The target is the small subunit of exodeoxyribonuclease 7 from Eubacteriales: MKNETMTFESAMEKLDGTVRRLESGSLPLSEALAAYEEAIGLVRFCNGQLEDAEQKVRILTEGEGGTVTDAPFAAPDET

The starting binder is an antibody Fv: VH: QVQLQQSGAELARPGASVKLSCKATGYTFTSYYMQWVKQRPGQGMEWIGAINPDSGIARYTQKFKGKATLTADKSSSTAFMQLRSLASEDSAVYYCARSHNSYSYGVLAYWGQGTTLTVSS VL: QAVVTQESALTTSPGETVTLTCRSSTGAVTLADLPNWVQEKPDHLFTGLIGGTSTRFPGVPARFSGSLIGDKAALTITGAQTEDEAIYFCALAIGRGAVFGGGTKLTVL

Predicted complex (target, then binder):
């Protein structure tokens, strides 16, 4: 299995390629459906990465003396 | 060959905590979400949460926030789930499951054999 | 909170085509729900079959296929075999996780 670690940047690049394939209009229906589902998975991954980064920023801005209204970082983001 | 080997059956009393494990072999542990599922007879299957083993960041359904804590140890390629404040409704078989690719969760391609937890007074 | 509904039981015969369905309480199942199918055989043996609506996982027999039919996700077994007797779950990737259906017990007689 080559390069199995997905990053935000590699996922965005893969997503861009997938969208271009869909936009070409040349995919058979079965391949277009598979490409669309791949694109959805990549979007969910990218959104997750942004949420993770946002959570880290919140912890850094609140961690030394700020008020913490949620559970510790390793816990759910809602109480 | 992807394999997920879970820890053995657990017996616990109400109010206790337990930590279940899921050891992964046959693939790069940090490249795939590890997910956890609860199965109770008559109550069906419930998705608990997923962890990105590379970042250590986990996400949970609302029902399991505060109940379950997911962690991962990269050096042993093992994912863990701790369940706290155990009650009778926590008695179930718990599974770890991996996605089919490096960016999906909510899709459950490879499964562990399950760990039976019994909470009895 | 979404509820995912499946037939509780279906009976078929070897060689027949059978279709299992998966419905969501919140509306039509779409490709964005990433409907996926899992087989449970005796002693808690779970195997993923189909992911992202129609993509078979490696090693899954070609007689298994996934699709959307009307408002539902569907798993079709074309030419059912006796070893296909099992419980089949669908899951939809909804919200921050997944929601499972109640499972369909398939009997092959």
């Amino acid at each position: 299995m080559k390069n199995e670690t997905m990053t935000f940047e590699s996922a965005m690049e893969k997503l861009d390629g997938t969208v271009r394939r869909l936009e070409s209009g040349s995919l058979p229906l079965s391949e277009a459906l598979a490409a669309y589902e791949e694109a959805i998975g990549l979007v969910r991954f990218c959104n997750g990465q942004l949420e993770d980064a946002e959570q880290k920023v919140r912890i850094l801005t609140e961690g030394e003396g700020g008020t913490v209204t949620d559970a510790p970082f390793a816990a759910p983001d809602e109480t | 060959q992807v394999q997920l080997q879970q820890s053995g059956a657990e017996l616990a009393r109400p109010g206790a905590s337990v930590k279940l494990s899921c050891k992964a072999t046959g693939y790069t542990f940090t490249s795939y979400y590890m997910q956890w599922v609860k199965q109770r007879p008559g109550q069906g299957m419930e998705w608990i949460g997923a962890i990105n083993p590379d970042s250590g960041i986990a996400r949970y359904t609302q029902k399991f926030k505060g109940k379950a804590t997911l962690t991962a140890d990269k050096s042993s390629s093992t994912a863990f789930m701790q369940l706290r404040s155990l009650a009778s409704e926590d008695s179930a078989v718990y599974y770890c499951a991996r996605s089919h690719n490096s960016y999906s969760y909510g899709v459950l391609a490879y499964w562990g054999q399950g760990t039976t937890l019994t909470v009895s007074s | 909170q979404a509820v995912v509904t499946q037939e509780s039981a279906l009976t078929t015969s070897p060689g027949e085509t059978v279709t299992l369905t998966c419905r969501s309480s919140t509306g039509a199942v779409t490709l964005a729900d990433l409907p996926n199918w899992v087989q449970e055989k005796p002693d808690h043996l779970f195997t993923g079959l189909i992911g992202g609506t129609s993509t078979r996982f490696p090693g899954v027999p070609a007689r298994f296929s996934g699709s959307l039919i009307g408002d539902k996700a569907a798993l079709t077994i074309t030419g059912a075999q006796t070893e296909d007797e099992a419980i089949y779950f669908c899951a939809l990737a909804i919200g921050r996780g997944a929601v499972f259906g109640g499972g369909t017990k398939l009997t092959v007689l």

The site is a helical surface running from target Leu33 to Asp52, together with Lys14 and a loop from Asn3 to Met6. It mixes nonpolar side chains with acidic ones and the basic Arg44. Residues are numbered sequentially along each chain, not by an antibody convention. All structures and binding changes here are computational predictions, not observations. Each mutant is made from the baseline, the best design so far, and compared with it.

Would heavy Gly26Thr + Tyr103His be a step backward? Yes, predicted binding worsens. Heavy Tyr103, in CDR-H3, lies against target Met6, Gly41, Leu42 and Phe45, whereas Gly26 has no lasting contact. The mutant cannot be placed reliably. A smaller, more polar ring may suit that greasy patch poorly, though either edit could be responsible.

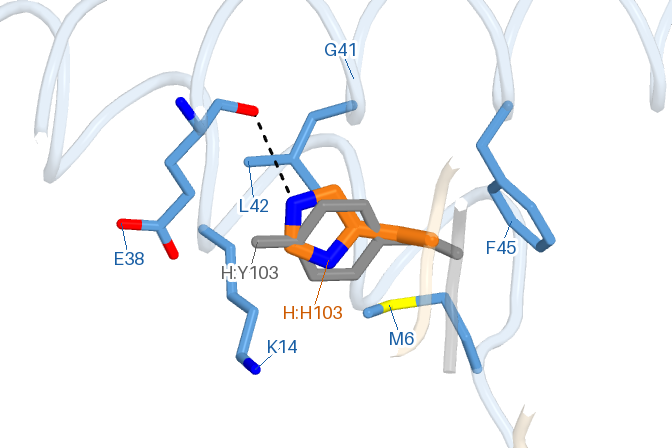
Heavy Tyr103His near target Met6, Leu42 and Phe45, with the old side chain gray, the new one orange and target residues blue. Each close-up shows one of several predicted models, with close polar atoms joined by dashes; some don't hold up in repeat predictions, and the text doesn't count them.

How would you describe the impact of heavy Ser31Thr? Negligible, the model suggests. In CDR-H1, serine rests on target Glu4 and hydrogen-bonds to its backbone. Threonine loses that bond but touches both Asn3 and Glu4, apparently an even trade.

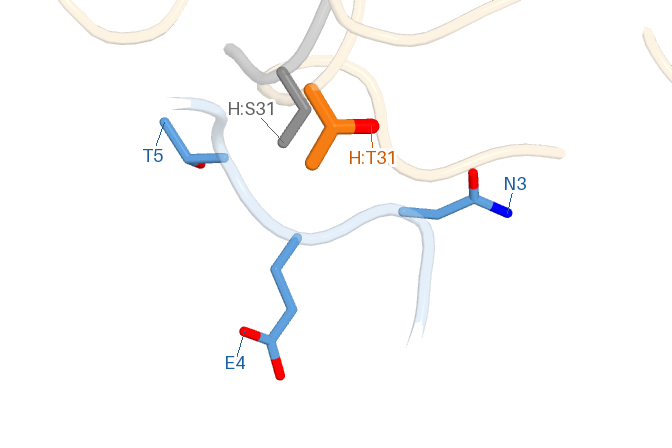
Heavy Ser31Thr beside target Asn3, Glu4 and Thr5.

Is heavy Thr28Tyr + Ile57Arg affinity-enhancing, affinity-reducing or neutral? Affinity-reducing, by prediction. Heavy Thr28 hydrogen-bonds to target Glu4, and Ile57, in CDR-H2, leans on target Asp52. Arginine near an acid looks attractive, but no dependable pose emerges, and the effects of the two larger side chains cannot be separated.

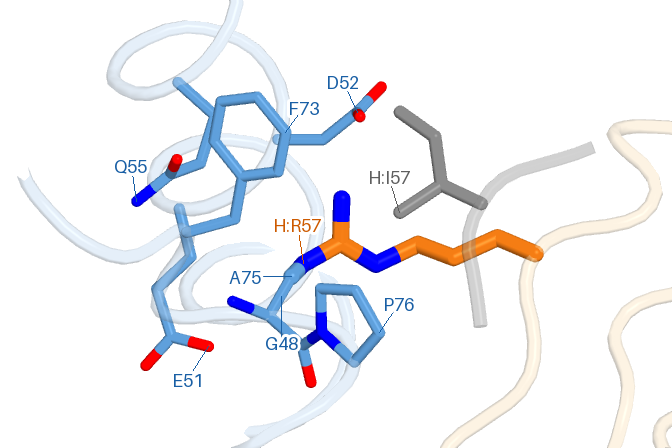
Heavy Ile57Arg near target Glu51, Asp52 and Gln55.

Is heavy Ser55Asn + light Gly97Leu a gain or a loss, in your view? Seemingly a loss in predicted binding. Heavy Ser55 only grazes target Asp52, as light Gly97 does target Arg44. The mutant's placement is uncertain; leucine might crowd CDR-L3 or restrict a backbone that needs glycine's flexibility.

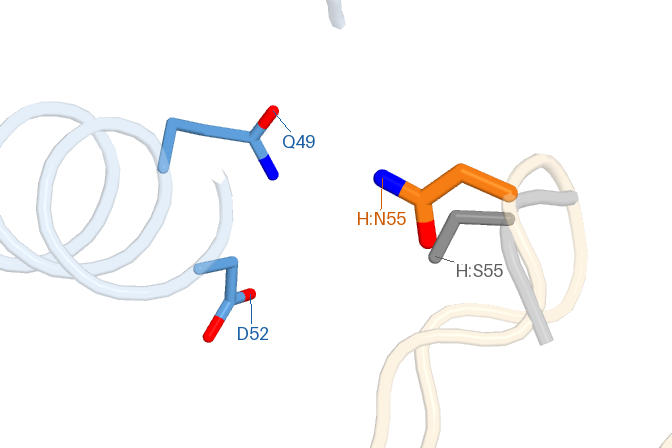
Heavy Ser55Asn near target Gln49 and Asp52.

True or false: light Ser54Glu changes predicted binding very little. True. This CDR-L2 serine brushes target Glu37, and glutamate merely skims Leu33 and Glu37. Elsewhere, heavy Arg59 loses its hydrogen bond to target Gly48, while light Gly95 gains one to target Arg44 and some packing is added. Position 54 seems too peripheral for the charge to matter much.

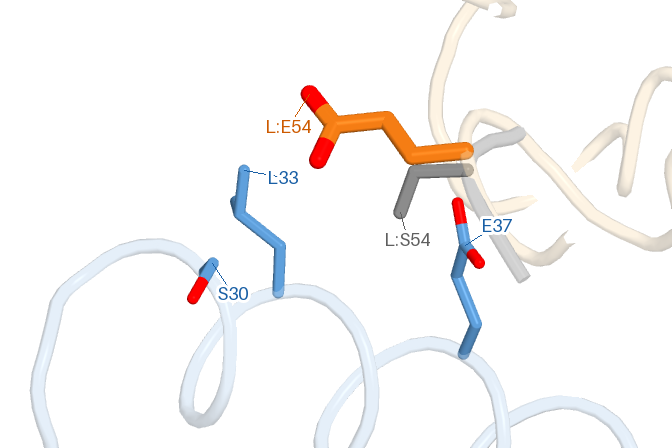
Light Ser54Glu near target Ser30, Leu33 and Glu37.

In which direction, if any, does heavy Ile57Lys + Arg59Leu move binding? Downward, as computed. Heavy Ile57 sits against target Asp52, while Arg59 forms a salt bridge with that acid and hydrogen-bonds to the Gly48 backbone. Leucine can do neither of arginine's jobs, but with two edits and no trustworthy pose, the cause stays open.

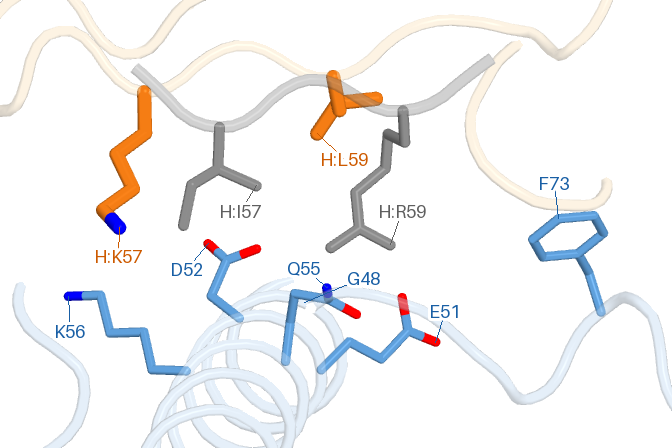
Heavy Ile57Lys + Arg59Leu near target Gly48, Glu51 and Asp52.

Would heavy Tyr27Leu + Tyr103Lys set the binder back? Yes, binding is predicted to weaken. Heavy Tyr27 makes no sustained target contact, but Tyr103 covers the patch around target Phe45. The new pose is unresolved. A charged, flexible chain is plausibly a poor substitute for an aromatic face, although losing Tyr27 could also disturb CDR-H1.

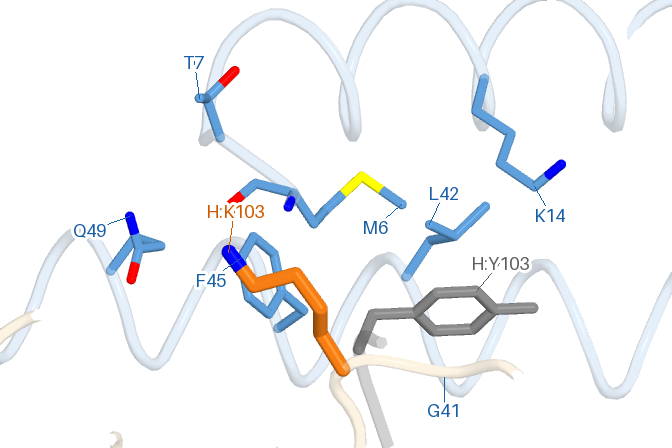
Heavy Tyr103Lys, laid onto the earlier design's pose, near target Met6, Leu42 and Phe45.

What is the impact of light Gly52Asn + Ser54Asp? Negative, the prediction says. Both original residues lie at the fringe of target Glu37, and the mutant has no reliable pose. Since glutamate is tolerated at 54, charge alone is an unconvincing explanation. Replacing the glycine may be the problem, but that is not tested alone.

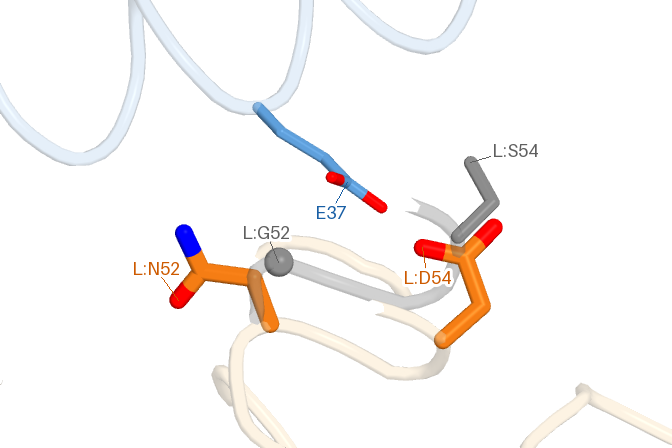
Light Ser54Asp + Gly52Asn beside target Glu37.

How would you classify heavy Ser102Tyr + light Arg96Lys for affinity? Neutral in the model. Heavy Ser102 lightly touches target Glu4, Met6 and Phase45's aromatic ring, and light Arg96 forms a salt bridge with target Glu51. Lysine keeps the positive charge, but the pose is too uncertain to say whether the bridge survives.

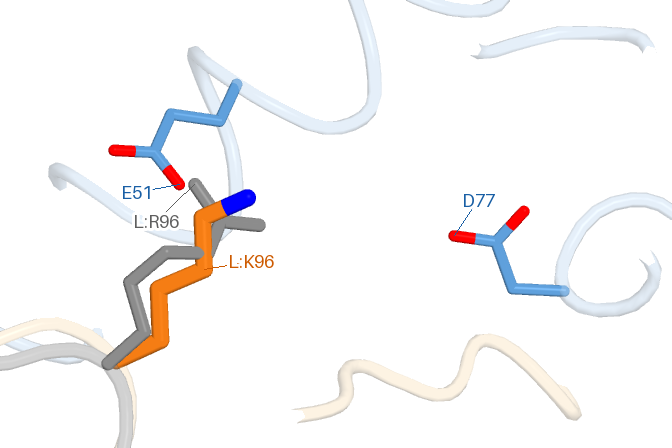
Light Arg96Lys near target Glu51 and Asp77.

Would you call light Leu31Asp a gain or a loss? A predicted loss. This CDR-L1 leucine nestles against target Tyr36 and Glu37. No firm pose is found for the mutant, but this edit stands alone: aspartate probably costs nonpolar packing while bringing a negative charge near Glu37.

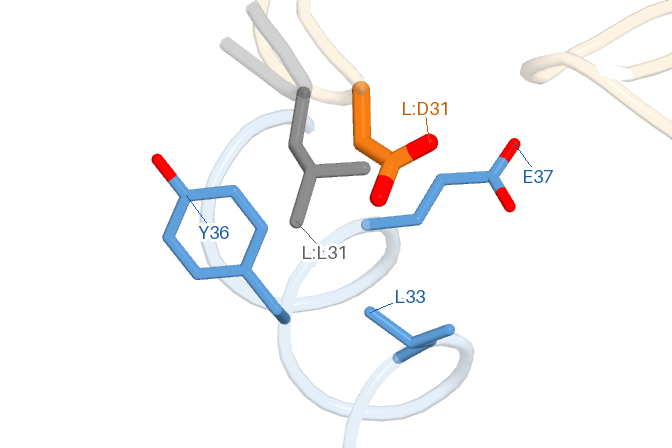
Light Leu31Asp near target Leu33, Tyr36 and Glu37.

True or false: heavy Ser31Thr + Ser99Ala leaves binding much as it is. False; predicted binding improves, and this becomes the baseline. Heavy Thr31 gives up serine's hydrogen bond and rests on target Glu4 and Thr5. Position 99 has no persistent target contact before or after. The backbones of light Gly95 and Gly97 gain hydrogen bonds to target Arg44, while light Leu31 slips off Glu37. Ser31Thr alone is neutral, so Ser99Ala or the combination seems to matter, perhaps by adjusting the shape of CDR-H3.

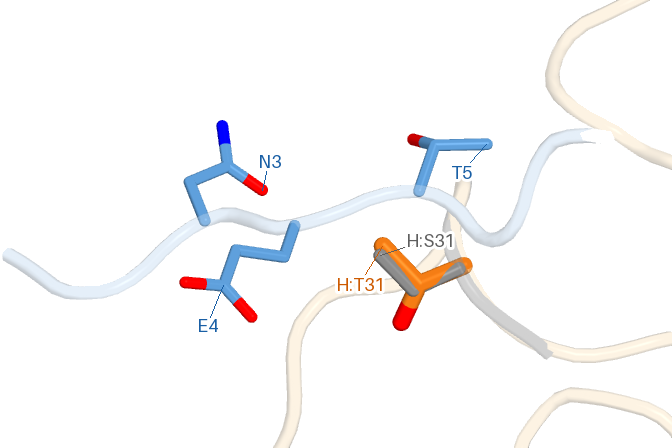
Heavy Ser31Thr beside target Asn3, Glu4 and Thr5.

Which way, if any, does heavy Arg59His shift binding? Upward, by prediction, and the edit is carried forward. Histidine gives up arginine's contacts with target Gly48 and Asp52 and makes no stable ones of its own. Light Arg96, however, now packs against Gly48 and forms a salt bridge with Asp52. The two arginines may have been competing for the same spot.

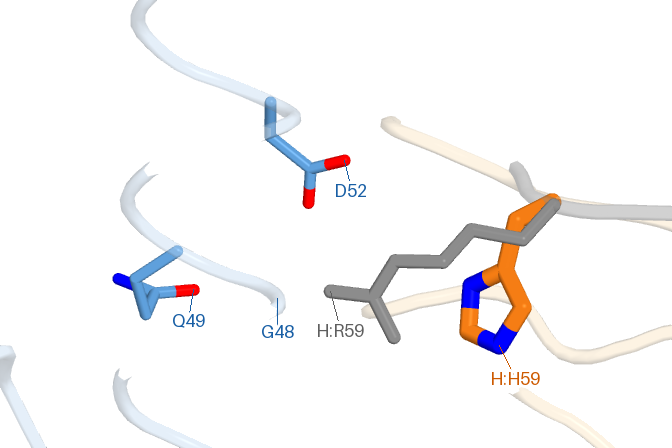
Heavy Arg59His near target Gly48, Gln49 and Asp52.

Would heavy Ser102Asn + light Ala32Gln be a step backward? No, a predicted step forward, and both edits join the baseline. Heavy Ser102 only brushes target Met6; asparagine packs against it and hydrogen-bonds to the Glu4 backbone. Light Ala32 skims target Tyr36 and Ile40; glutamine settles on Ile40. Light Leu31 and Thr53 also regain contact with target Glu37. Both longer side chains seem to close gaps, so neither takes sole credit.

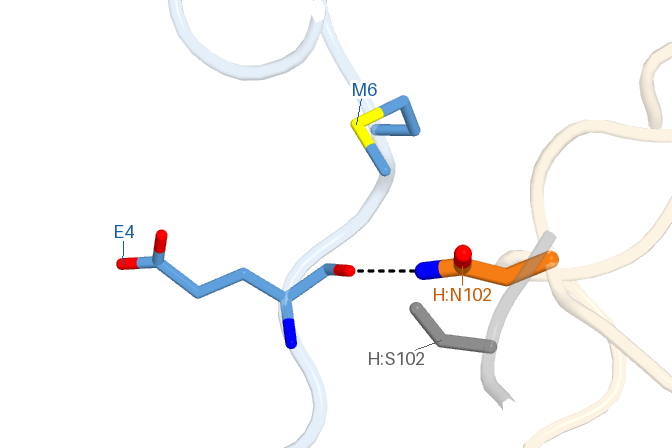
Heavy Ser102Asn beside target Glu4 and Met6.

How would you describe the effect of light Ser54Pro? Most likely negligible, as modelled. Serine's glancing touch on target Glu37 gives way to proline packing against Leu33 and Ala34. The added contact brings no clear benefit, consistent with a tolerant edge position, and serine stays.

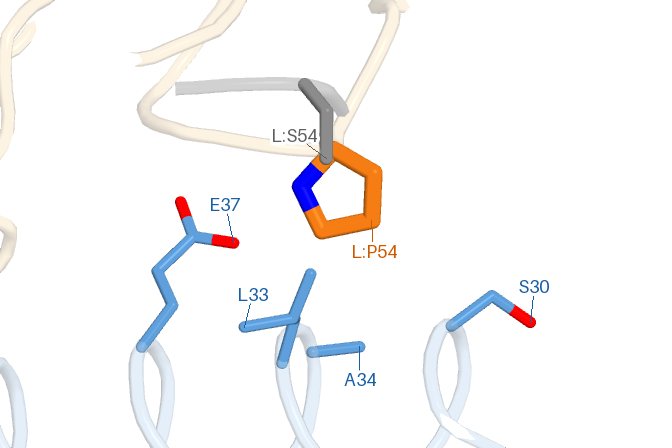
Light Ser54Pro near target Leu33, Ala34 and Glu37.

Does heavy Tyr103Val + light Arg96Asp enhance affinity, reduce it or leave it alone? It reduces predicted affinity sharply. Heavy Tyr103 spans target Met6, Gly41, Leu42 and Phase45, and light Arg96 pairs with target Glu51 and Asp52. No credible pose remains. Valine is probably too small for the patch, and aspartate would face like charges, but their shares of the loss are unknown.

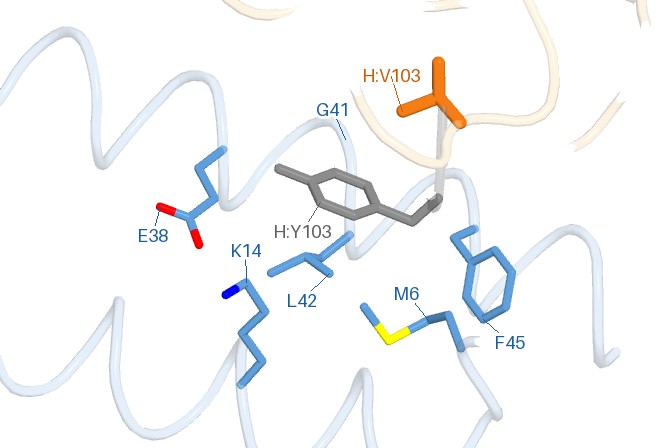
Heavy Tyr103Val, laid onto the earlier design's pose, near target Met6, Leu42 and Phe45.

Is heavy Thr30Asp a gain or a loss? Seemingly neither; the model calls it a wash. Threonine just reaches target Thr5, and aspartate holds no regular contact, so there appears to be little at stake.

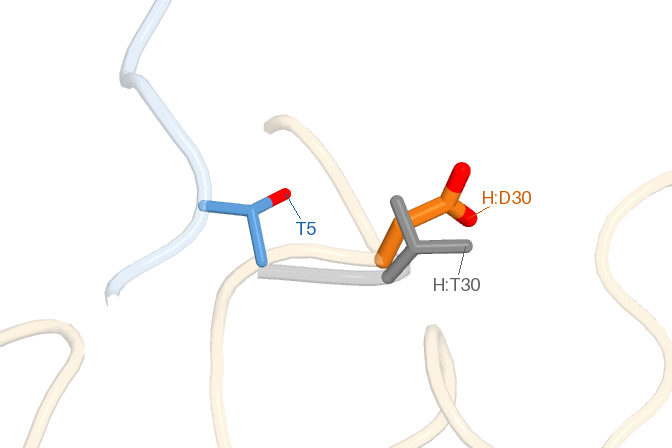
Heavy Thr30Asp near target Thr5.

The best design carries heavy Ser31Thr + Arg59His + Ser99Ala + Ser102Asn and light Ala32Gln. It is predicted to bind far better than the start, with moderate confidence in the modelled interface.

Its sequence is: VH: QVQLQQSGAELARPGASVKLSCKATGYTFTTYYMQWVKQRPGQGMEWIGAINPDSGIAHYTQKFKGKATLTADKSSSTAFMQLRSLASEDSAVYYCARAHNNYSYGVLAYWGQGTTLTVSS VL: QAVVTQESALTTSPGETVTLTCRSSTGAVTLQDLPNWVQEKPDHLFTGLIGGTSTRFPGVPARFSGSLIGDKAALTITGAQTEDEAIYFCALAIGRGAVFGGGTKLTVL

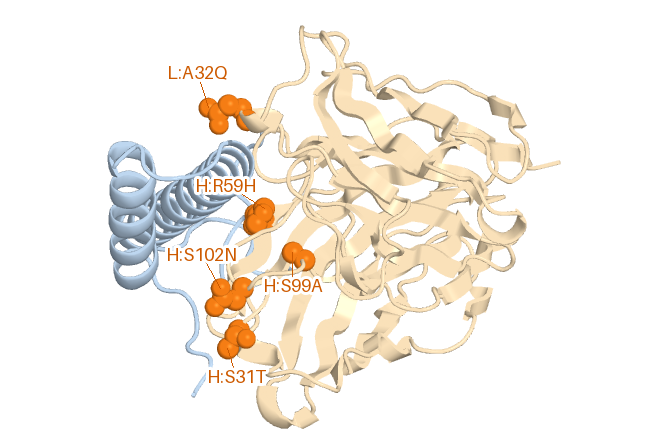
The final complex, with the target pale blue, the binder pale orange and side chains that differ from the start as orange spheres.

For this target, the predictions favor aromatic cover of the patch around Met6, Leu42 and Phe45, supplied by heavy Tyr103 with Tyr33 alongside. They favor a positive side chain at light 96 facing target Glu51 and Asp52, with histidine preferred to a second arginine at heavy 59. Target Arg44 is held by hydrogen bonds from the backbones of light Gly95, light Gly97 and heavy Tyr105. Light Leu31, Gln32 and Leu34 cover target Tyr36, Glu37 and Ile40, while heavy Thr31 and Asn102 fit the N-terminal loop, with the small Ala99 away from the interface.

The clearest thing to avoid is aspartate at light 31. Replacing heavy Tyr103, putting a basic residue at heavy 57, enlarging light Gly52 or Gly97, and reversing the charge at light 96 all accompany predicted losses, though only in paired edits. The changes tried alone at light 54 and heavy 30 make little predicted difference.